# Side-chain swaps in a minibinder against an Endozoicomonas hemerythrin-like protein

An arginine stood out on one helix of the target, a hemerythrin-like domain-containing protein from Endozoicomonas. In the starting complex with a 65-residue minibinder, it took part in a salt bridge, hydrogen bonds and aromatic packing all at once. None of these binders was made or assayed, so every structure and outcome is a prediction.

Target sequence: MSMLIDRIIKDHEHLTRLLVCLDKEIANYKEGASRRPRLSVIIDALDYLHNYPDSFHHPLESRLLAKLRPRITDTELRQKLEVIEDQHVEISQLTNNLIDRFESIKNDQIIPIDALLADYQRYADLQINHLRLENTCMIPAMQKLLTEEDVAAVTNALNDNPDPLFGAHLWDSYEDLYQFVIGTEKELATA

Starting binder: SSREIYEESKGYSDDEIRELIAALFKEYVAEHGDDEDDAYFLETIIAASEGDAKLMLYMFLIFFR

Predicted complex (target, then binder):
């Protein structure tokens, strides 16, 4: 079908991998954890989430949704797509809030751990619900209703920004983050 | 709980884990309704795990809780 829709699907697979690894690492802040949390990779993960999912992937989806909306006649689907757009805004705000929280820890500020874990859990739940809603309603609607002309219009207007973590060219600043993802997945696979 | 299910599965073969995921998804569908769009979401988990059954189960338990 469309290379652009295939890209969104692939971005969701990559986001799933990162969220699983991040969730496991954040659990090291819980009482009884067997090792210290790796603050630098948590900050790198949130920085990546801000720079690619929040800053490129979500705006790309919004451009496709703008082409999709005139083709939607189902009121329930239309409302779900509005929820998706609202979630983009909230996710971005929570990403930035978590960055501020973990940067404060890096700068030797005292942050109540229970509050930090609650903030993270709210963010993780929102990301999971968002990904589920996109995969179960948005992507099928795009595949069914978008025309090749709609997708071409978005593609031609796109100022492309390749994925700096999972794409063809890993940024040097994300090298440690990439190794964290691969290592965590290996730990989970052999556990 | 999800943690309990994952810990119990550590002795399972890859085929037993895949059967467990299928059974858990059937329970999920029974609880939440038969929606083919949930099959699309499961395909994301399957693809992201790259064929590793234990990783697939862990991802499934996080995303289908």
């Amino acid at each position: 079908m469309s290379m652009l829709i295939d890209r969104i699907i692939k971005d969701h697979e990559h986001l799933t991998r990162l969220l699983v690894c991040l969730d496991k690492e954040i659990a090291n802040y819980k009482e009884g954890a067997s090792r210290r949390p790796r603050l630098s990779v948590i900050i790198d993960a949130l920085d990546y989430l801000h720079n690619y999912p929040d800053s490129f992937h979500h705006p790309l989806e919004s451009r496709l949704l703008a082409k999709l909306r005139p083709r939607i006649t189902d009121t329930e689907l239309r409302q779900k797509l509005e929820v998706i757009e609202d979630q983009h805004v909230e996710i971005s705000q929570l990403t930035n809030n978590l960055i501020d929280r973990f940067e404060s820890i890096k700068n030797d500020q005292i942050i109540p751990i229970d509050a930090l874990l609650a903030d993270y859990q709210r963010y993780a739940d929102l990301q999971i619900n968002h990904l589920r809603l996109e995969n179960t309603c948005m992507i099928p609607a795009m595949q069914k209703l978008l025309t090749e002309e709609d997708v071409a219009a978005v593609t031609n207007a796109l100022n492309d920004n390749p994925d700096p973590l999972f794409g063809a060219h890993l940024w040097d600043s994300y090298e440690d983050l990439y190794q964290f993802v691969i290592g965590t997945e290996k730990e989970l696979a052999t556990a | 709980s999800s943690r309990e299910i994952y810990e119990e599965s550590k002795g399972y073969s890859d085929d037993e884990i895949r059967e467990l995921i299928a059974a858990l998804f059937k329970e999920y569908v029974a609880e939440h309704g038969d929606d083919e769009d949930d099959a699309y979401f499961l395909e994301t988990i399957i693809a992201a795990s790259e064929g590793d059954a234990k990783l697939m189960l862990y991802m499934f338990l996080i995303f289908f809780r």

That arginine, R132, lay beside a largely nonpolar target surface formed by T16, L19, V20, I128 and L131. The binder met the site mainly with its third and fourth helices. Each mutant was compared with the incumbent, the best design up to that point.

## A47L

A47L, in the binder's third helix, scored below the starting design. The alanine had rested against target E13, and with leucine the binder could not be placed reliably. A larger, purely nonpolar group was probably a poor neighbor for that carboxylate.

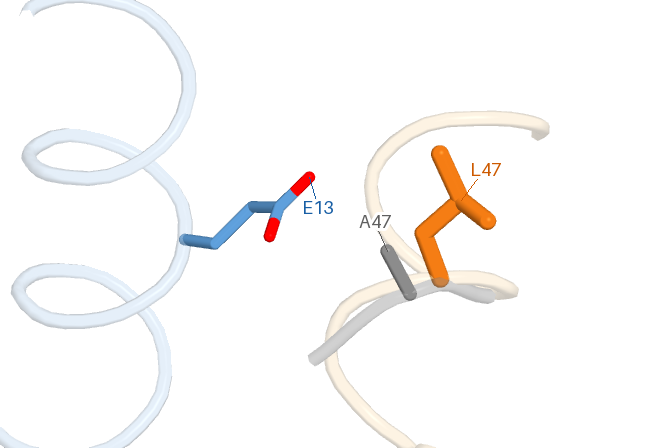
A47L beside target E13, with the old side chain in gray, the new one in orange and the target residue in blue. Here and below, any dashes link polar atoms that lie close in one sampled model; the text goes by what most predictions agree on, which may be fewer bonds.

## L55F

The L55F swap in the fourth helix was predicted to be damaging. Leucine had fitted against target E185 and L188, whereas the mutant gave no dependable complex. Both side chains are hydrophobic, so the likely trouble was the size and flat shape of the ring.

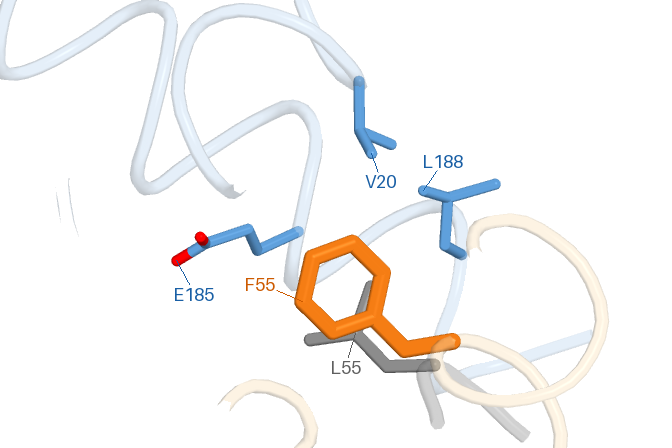
L55F with target V20, E185 and L188.

## A48E

A48E was computed to be unfavorable. This third-helix alanine had sat against target T16, and the glutamate left the binding mode uncertain. A spot suited to a methyl group may have had too little room for a longer side chain, or too little water for a charge.

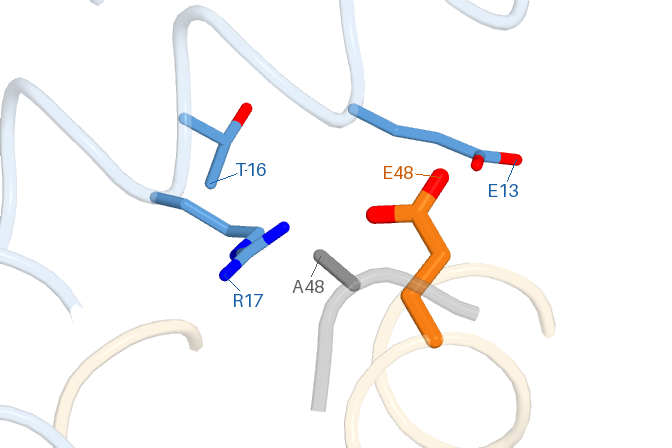
A48E near target E13, T16 and R17.

## F63Q

With F63Q, the modelled interaction got weaker. From the fourth helix, the phenylalanine had touched target T16, L19, V20, I128 and L131, while its backbone hydrogen-bonded to R132. No convincing arrangement emerged for glutamine, which could in principle keep the backbone bond but presumably could not replace the ring's broad nonpolar surface.

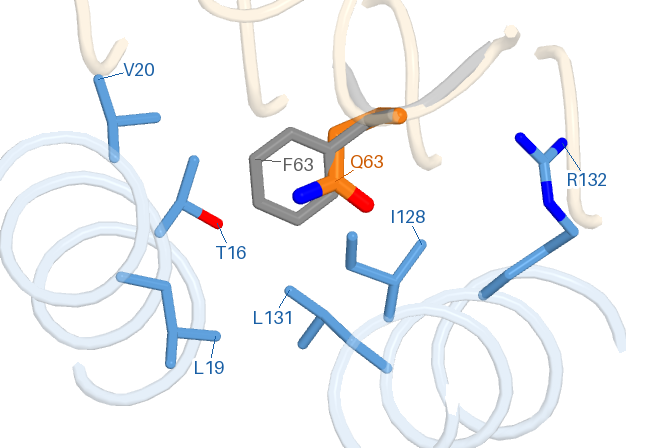
F63Q laid onto the earlier design's pose, among target T16, L19, V20, I128, L131 and R132.

## M59K

The M59K mutant scored below the incumbent. Methionine, on the fourth helix, had lain across target R17 and V20. The new complex was too uncertain to read, but lysine would plausibly bring a positive charge close to both an arginine and a hydrophobic valine, neither a welcoming partner.

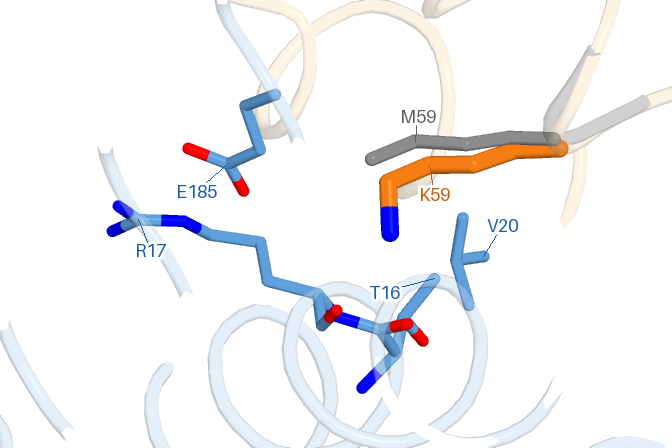
M59K superimposed on the earlier pose, with target T16, R17, V20 and E185.

## F41T and R65L

Together, F41T and R65L were predicted to be damaging. Binder F41, in the third helix, had covered target L131, R132 and N135, and the binder's terminal R65 had formed a salt bridge with target D125. Threonine offers much less surface and leucine cannot pair with an acid. The mutant had no reliable placement, and either swap could have been responsible.

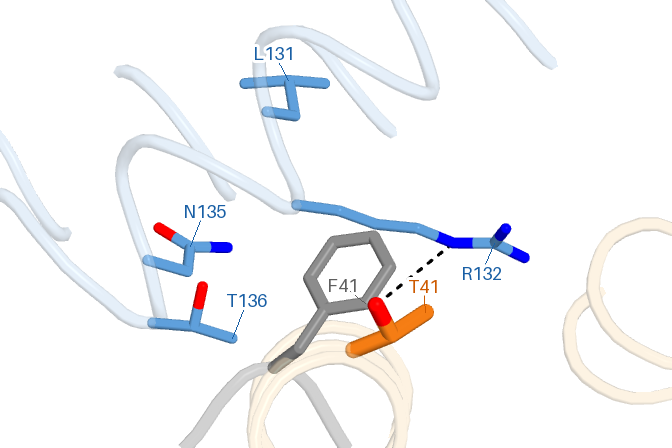
F41T facing target L131, R132, N135 and T136.

## D38T and Y58L

The pairing of D38T with Y58L was computed to be unfavorable. On the third helix, D38 had made a salt bridge to target R132; on the fourth, Y58 had spanned target V20 and L188. The swaps removed a charge and shortened that span, but their effects could not be separated, and the resulting geometry was uncertain.

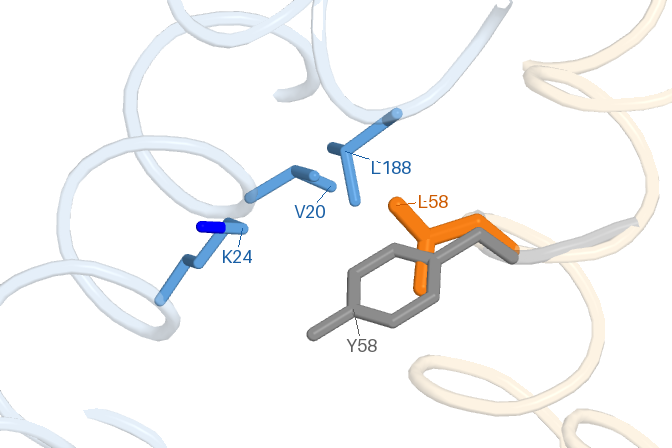
Y58L overlaid on the earlier pose, beside target V20, K24 and L188.

## A47R

A47R scored above the starting design and became the incumbent. Arginine kept the alanine's contact with target E13 and added a salt bridge to it. Set beside the leucine result, this suggested that the position could accept a longer side chain when its tip complemented the target's charge.

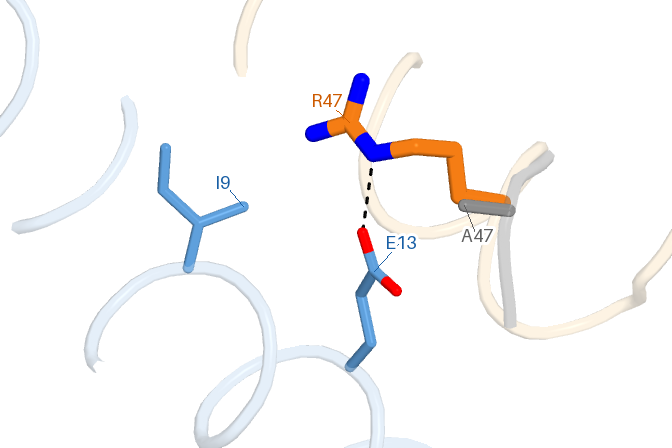
A47R with target I9 and E13.

## D37Q and D38N

The modelled interaction got stronger with D37Q and D38N, and both third-helix swaps were carried forward. Glutamine stayed against target T136, as the aspartate had. Asparagine gave up the salt bridge to target R132 and only grazed it, while binder Y40 and A48 lost touch with target P140 and E13, respectively.

These contacts did not explain the gain. Removing negative charge from an acidic binder facing an acidic target may have helped, but neither swap was tried alone.

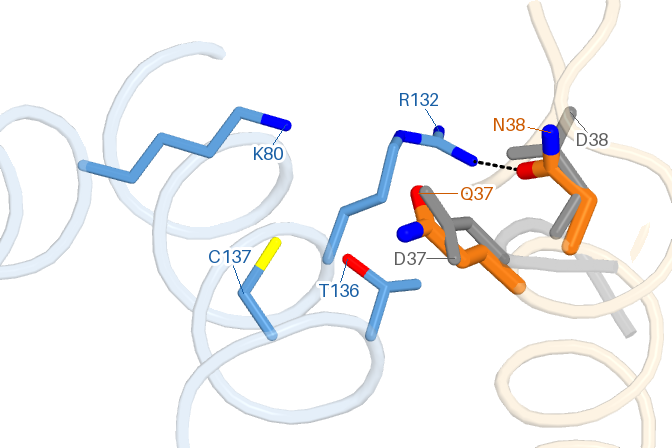
D37Q and D38N with target K80, R132, T136 and C137.

## F41V

F41V was predicted to be severely damaging. In the incumbent, the ring lay against target L131 and R132, but valine reached only R132. This single swap suggested that hydrophobic character was not enough without reach, which was also consistent with the earlier double mutant carrying threonine here.

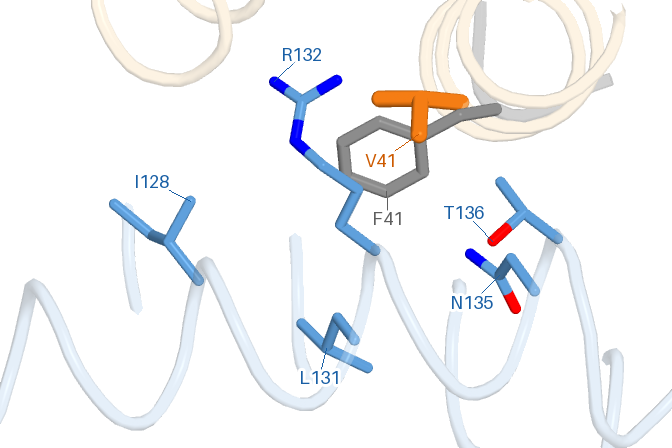
F41V opposite target I128, L131, R132, N135 and T136.

## F63E

The F63E mutant scored far below the incumbent. Phenylalanine had been nestled among target T16, V20, I128 and L131, with its backbone bonded to R132, and glutamate yielded no trustworthy complex. As with glutamine, nonpolar packing was probably lost, here with the added cost of stripping water from a carboxylate.

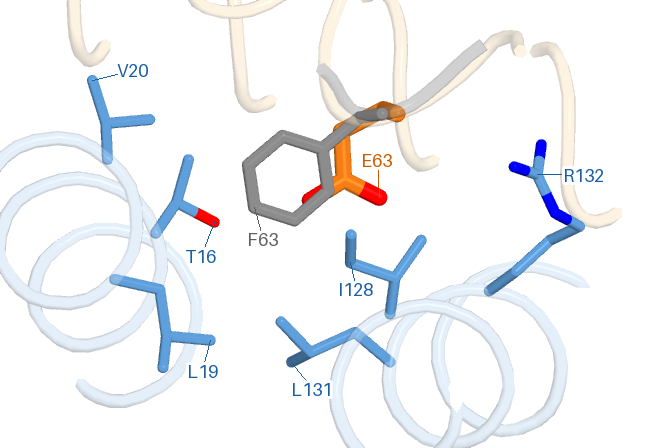
F63E laid onto the earlier pose, among target T16, L19, V20, I128, L131 and R132.

## M59R

With M59R, the modelled interaction got much weaker. Methionine's contacts with target R17 and V20 gave way to an unresolved binding mode. Lysine and arginine had now both fared poorly, suggesting that a long, flexible side chain did not suit this spot if it ended in a positive charge.

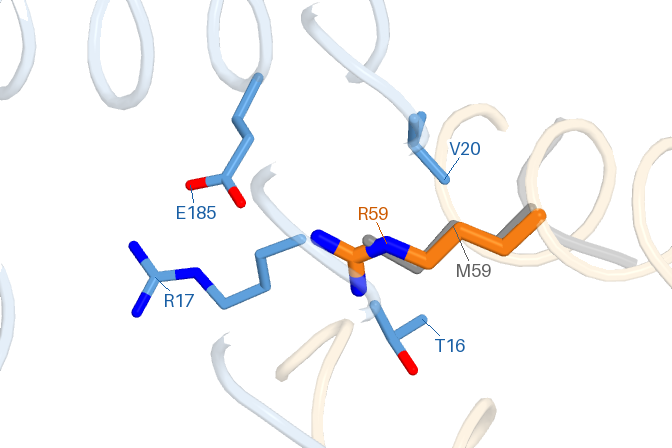
M59R superimposed on the earlier pose, near target T16, R17, V20 and E185.

## I62M

I62M, in the fourth helix, was predicted to be advantageous and joined the incumbent. Isoleucine had touched target V20 and D23; methionine kept both and extended to L19 and I128. Elsewhere, binder Y40 regained target P140. The longer, unbranched chain apparently reached further into the hydrophobic patch used by its binder neighbor F63.

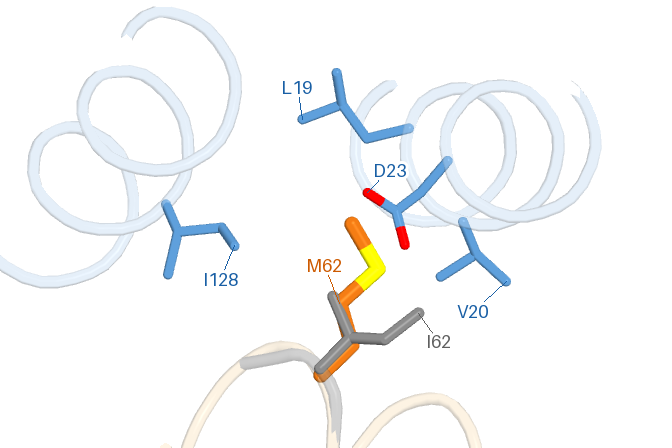
I62M against target L19, V20, D23 and I128.

## F64I

F64I, in the binder's terminal loop, was computed to be highly unfavorable. Both side chains merely brushed target R132, so direct contact did not account for the result. Binder R65 gained a salt bridge to target D23, but binder F63 lost target L19 and V20, and binder Y6 lost its hydrogen bond to the backbone of target L188. The ring may have helped seat other parts of the binder.

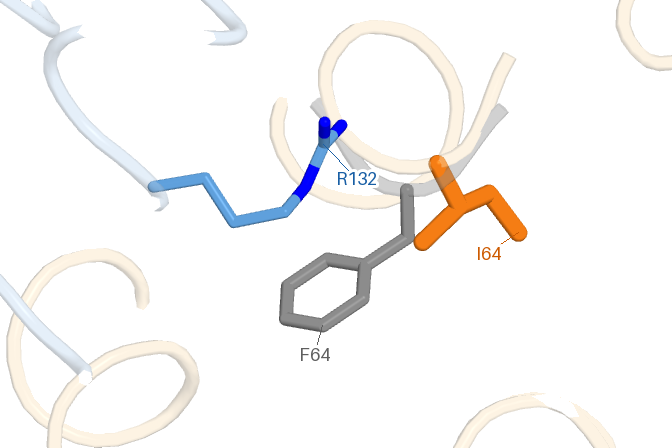
F64I next to target R132.

## K54S

K54S, on the fourth helix, was computed to be favorable and was kept. Serine retained lysine's contact with target A189 but not its hydrogen bond to the backbone of target A191. Meanwhile, binder Y6 settled against target L188. Perhaps the smaller residue let the target's C-terminal end sit more comfortably, outweighing the lost bond.

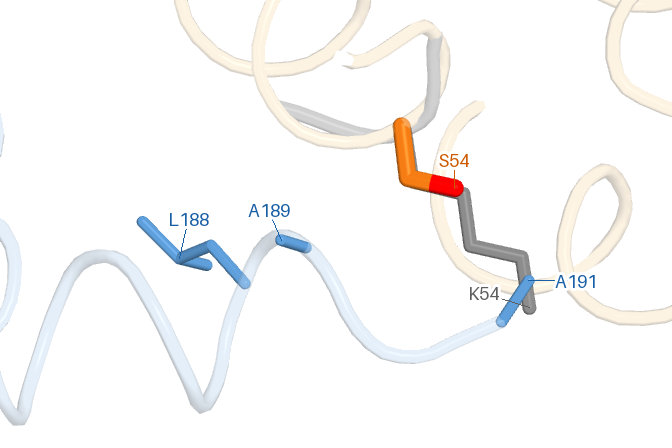
K54S beside target L188, A189 and A191.

## F64L

F64L scored below the incumbent. Phenylalanine had skimmed target R132, while leucine made no persistent target contact. Binder Q37 and T44 gained packing against target C137 and N135, respectively, but binder Y40 slipped off N135 and binder F41 off L131 and R132. As with isoleucine, the cost seemed to come indirectly, through the binder's other aromatic residues.

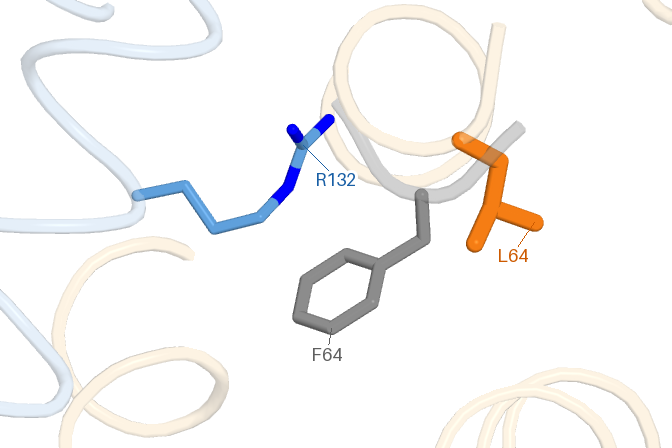
F64L alongside target R132.

## A48I

The A48I swap made the modelled interaction far weaker. Isoleucine kept alanine's contacts with target E13 and T16 and added R17, and binder Y58 gained a hydrogen bond to target D23. Along the third helix, however, Y40 lost target N135, F41 lost target L131, and T44 lost its hydrogen bond to N135. The extra bulk probably wedged the helix out of position, in keeping with the glutamate result.

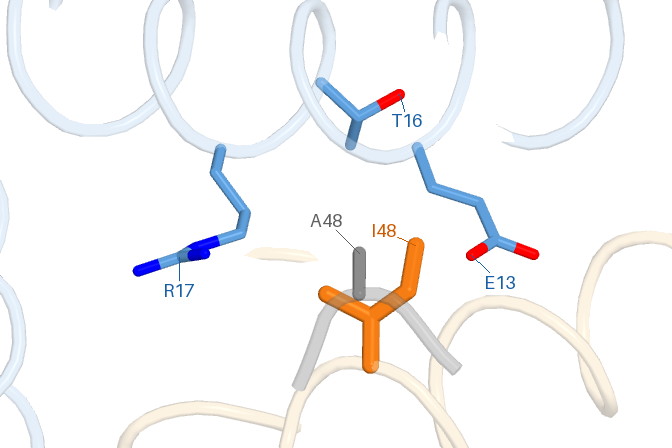
A48I with target E13, T16 and R17.

## The resulting design and what the target wants

The best design carried D37Q, D38N, A47R, K54S and I62M. It scored far above the start, and its interface was predicted with confidence.

Final binder: SSREIYEESKGYSDDEIRELIAALFKEYVAEHGDDEQNAYFLETIIRASEGDASLMLYMFLMFFR

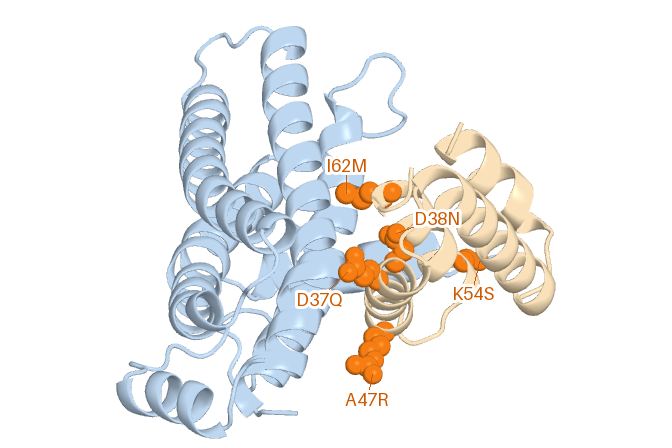
The whole final complex, with the target in pale blue, the binder in pale orange and the side chains that differ from the start as orange spheres.

The predictions favored nonpolar cover for the target surface around L19, V20, I128 and L131, supplied by phenylalanines at binder positions 41 and 63 and methionines at 59 and 62. Toward the target's C-terminal end, they preferred leucine to phenylalanine at binder position 55 and serine to lysine at 54, with binder Y6 and Y58 resting on target L188.

Around this core, they favored arginine at binder position 47 to pair with target E13, and neutral amides at 37 and 38, judged only as a pair. The final model also retained polar links from binder Y28, T44 and R65 to target R132, N135 and D125, respectively, though none of these binder residues was swapped alone.

The binder changes to avoid, by these predictions, were a polar or acidic residue at 63, a positive charge at 59, a short side chain at 41, leucine at 47 and added bulk at 48, where alanine was preferred. They also favored keeping phenylalanine at 64, even though it hardly met the target itself.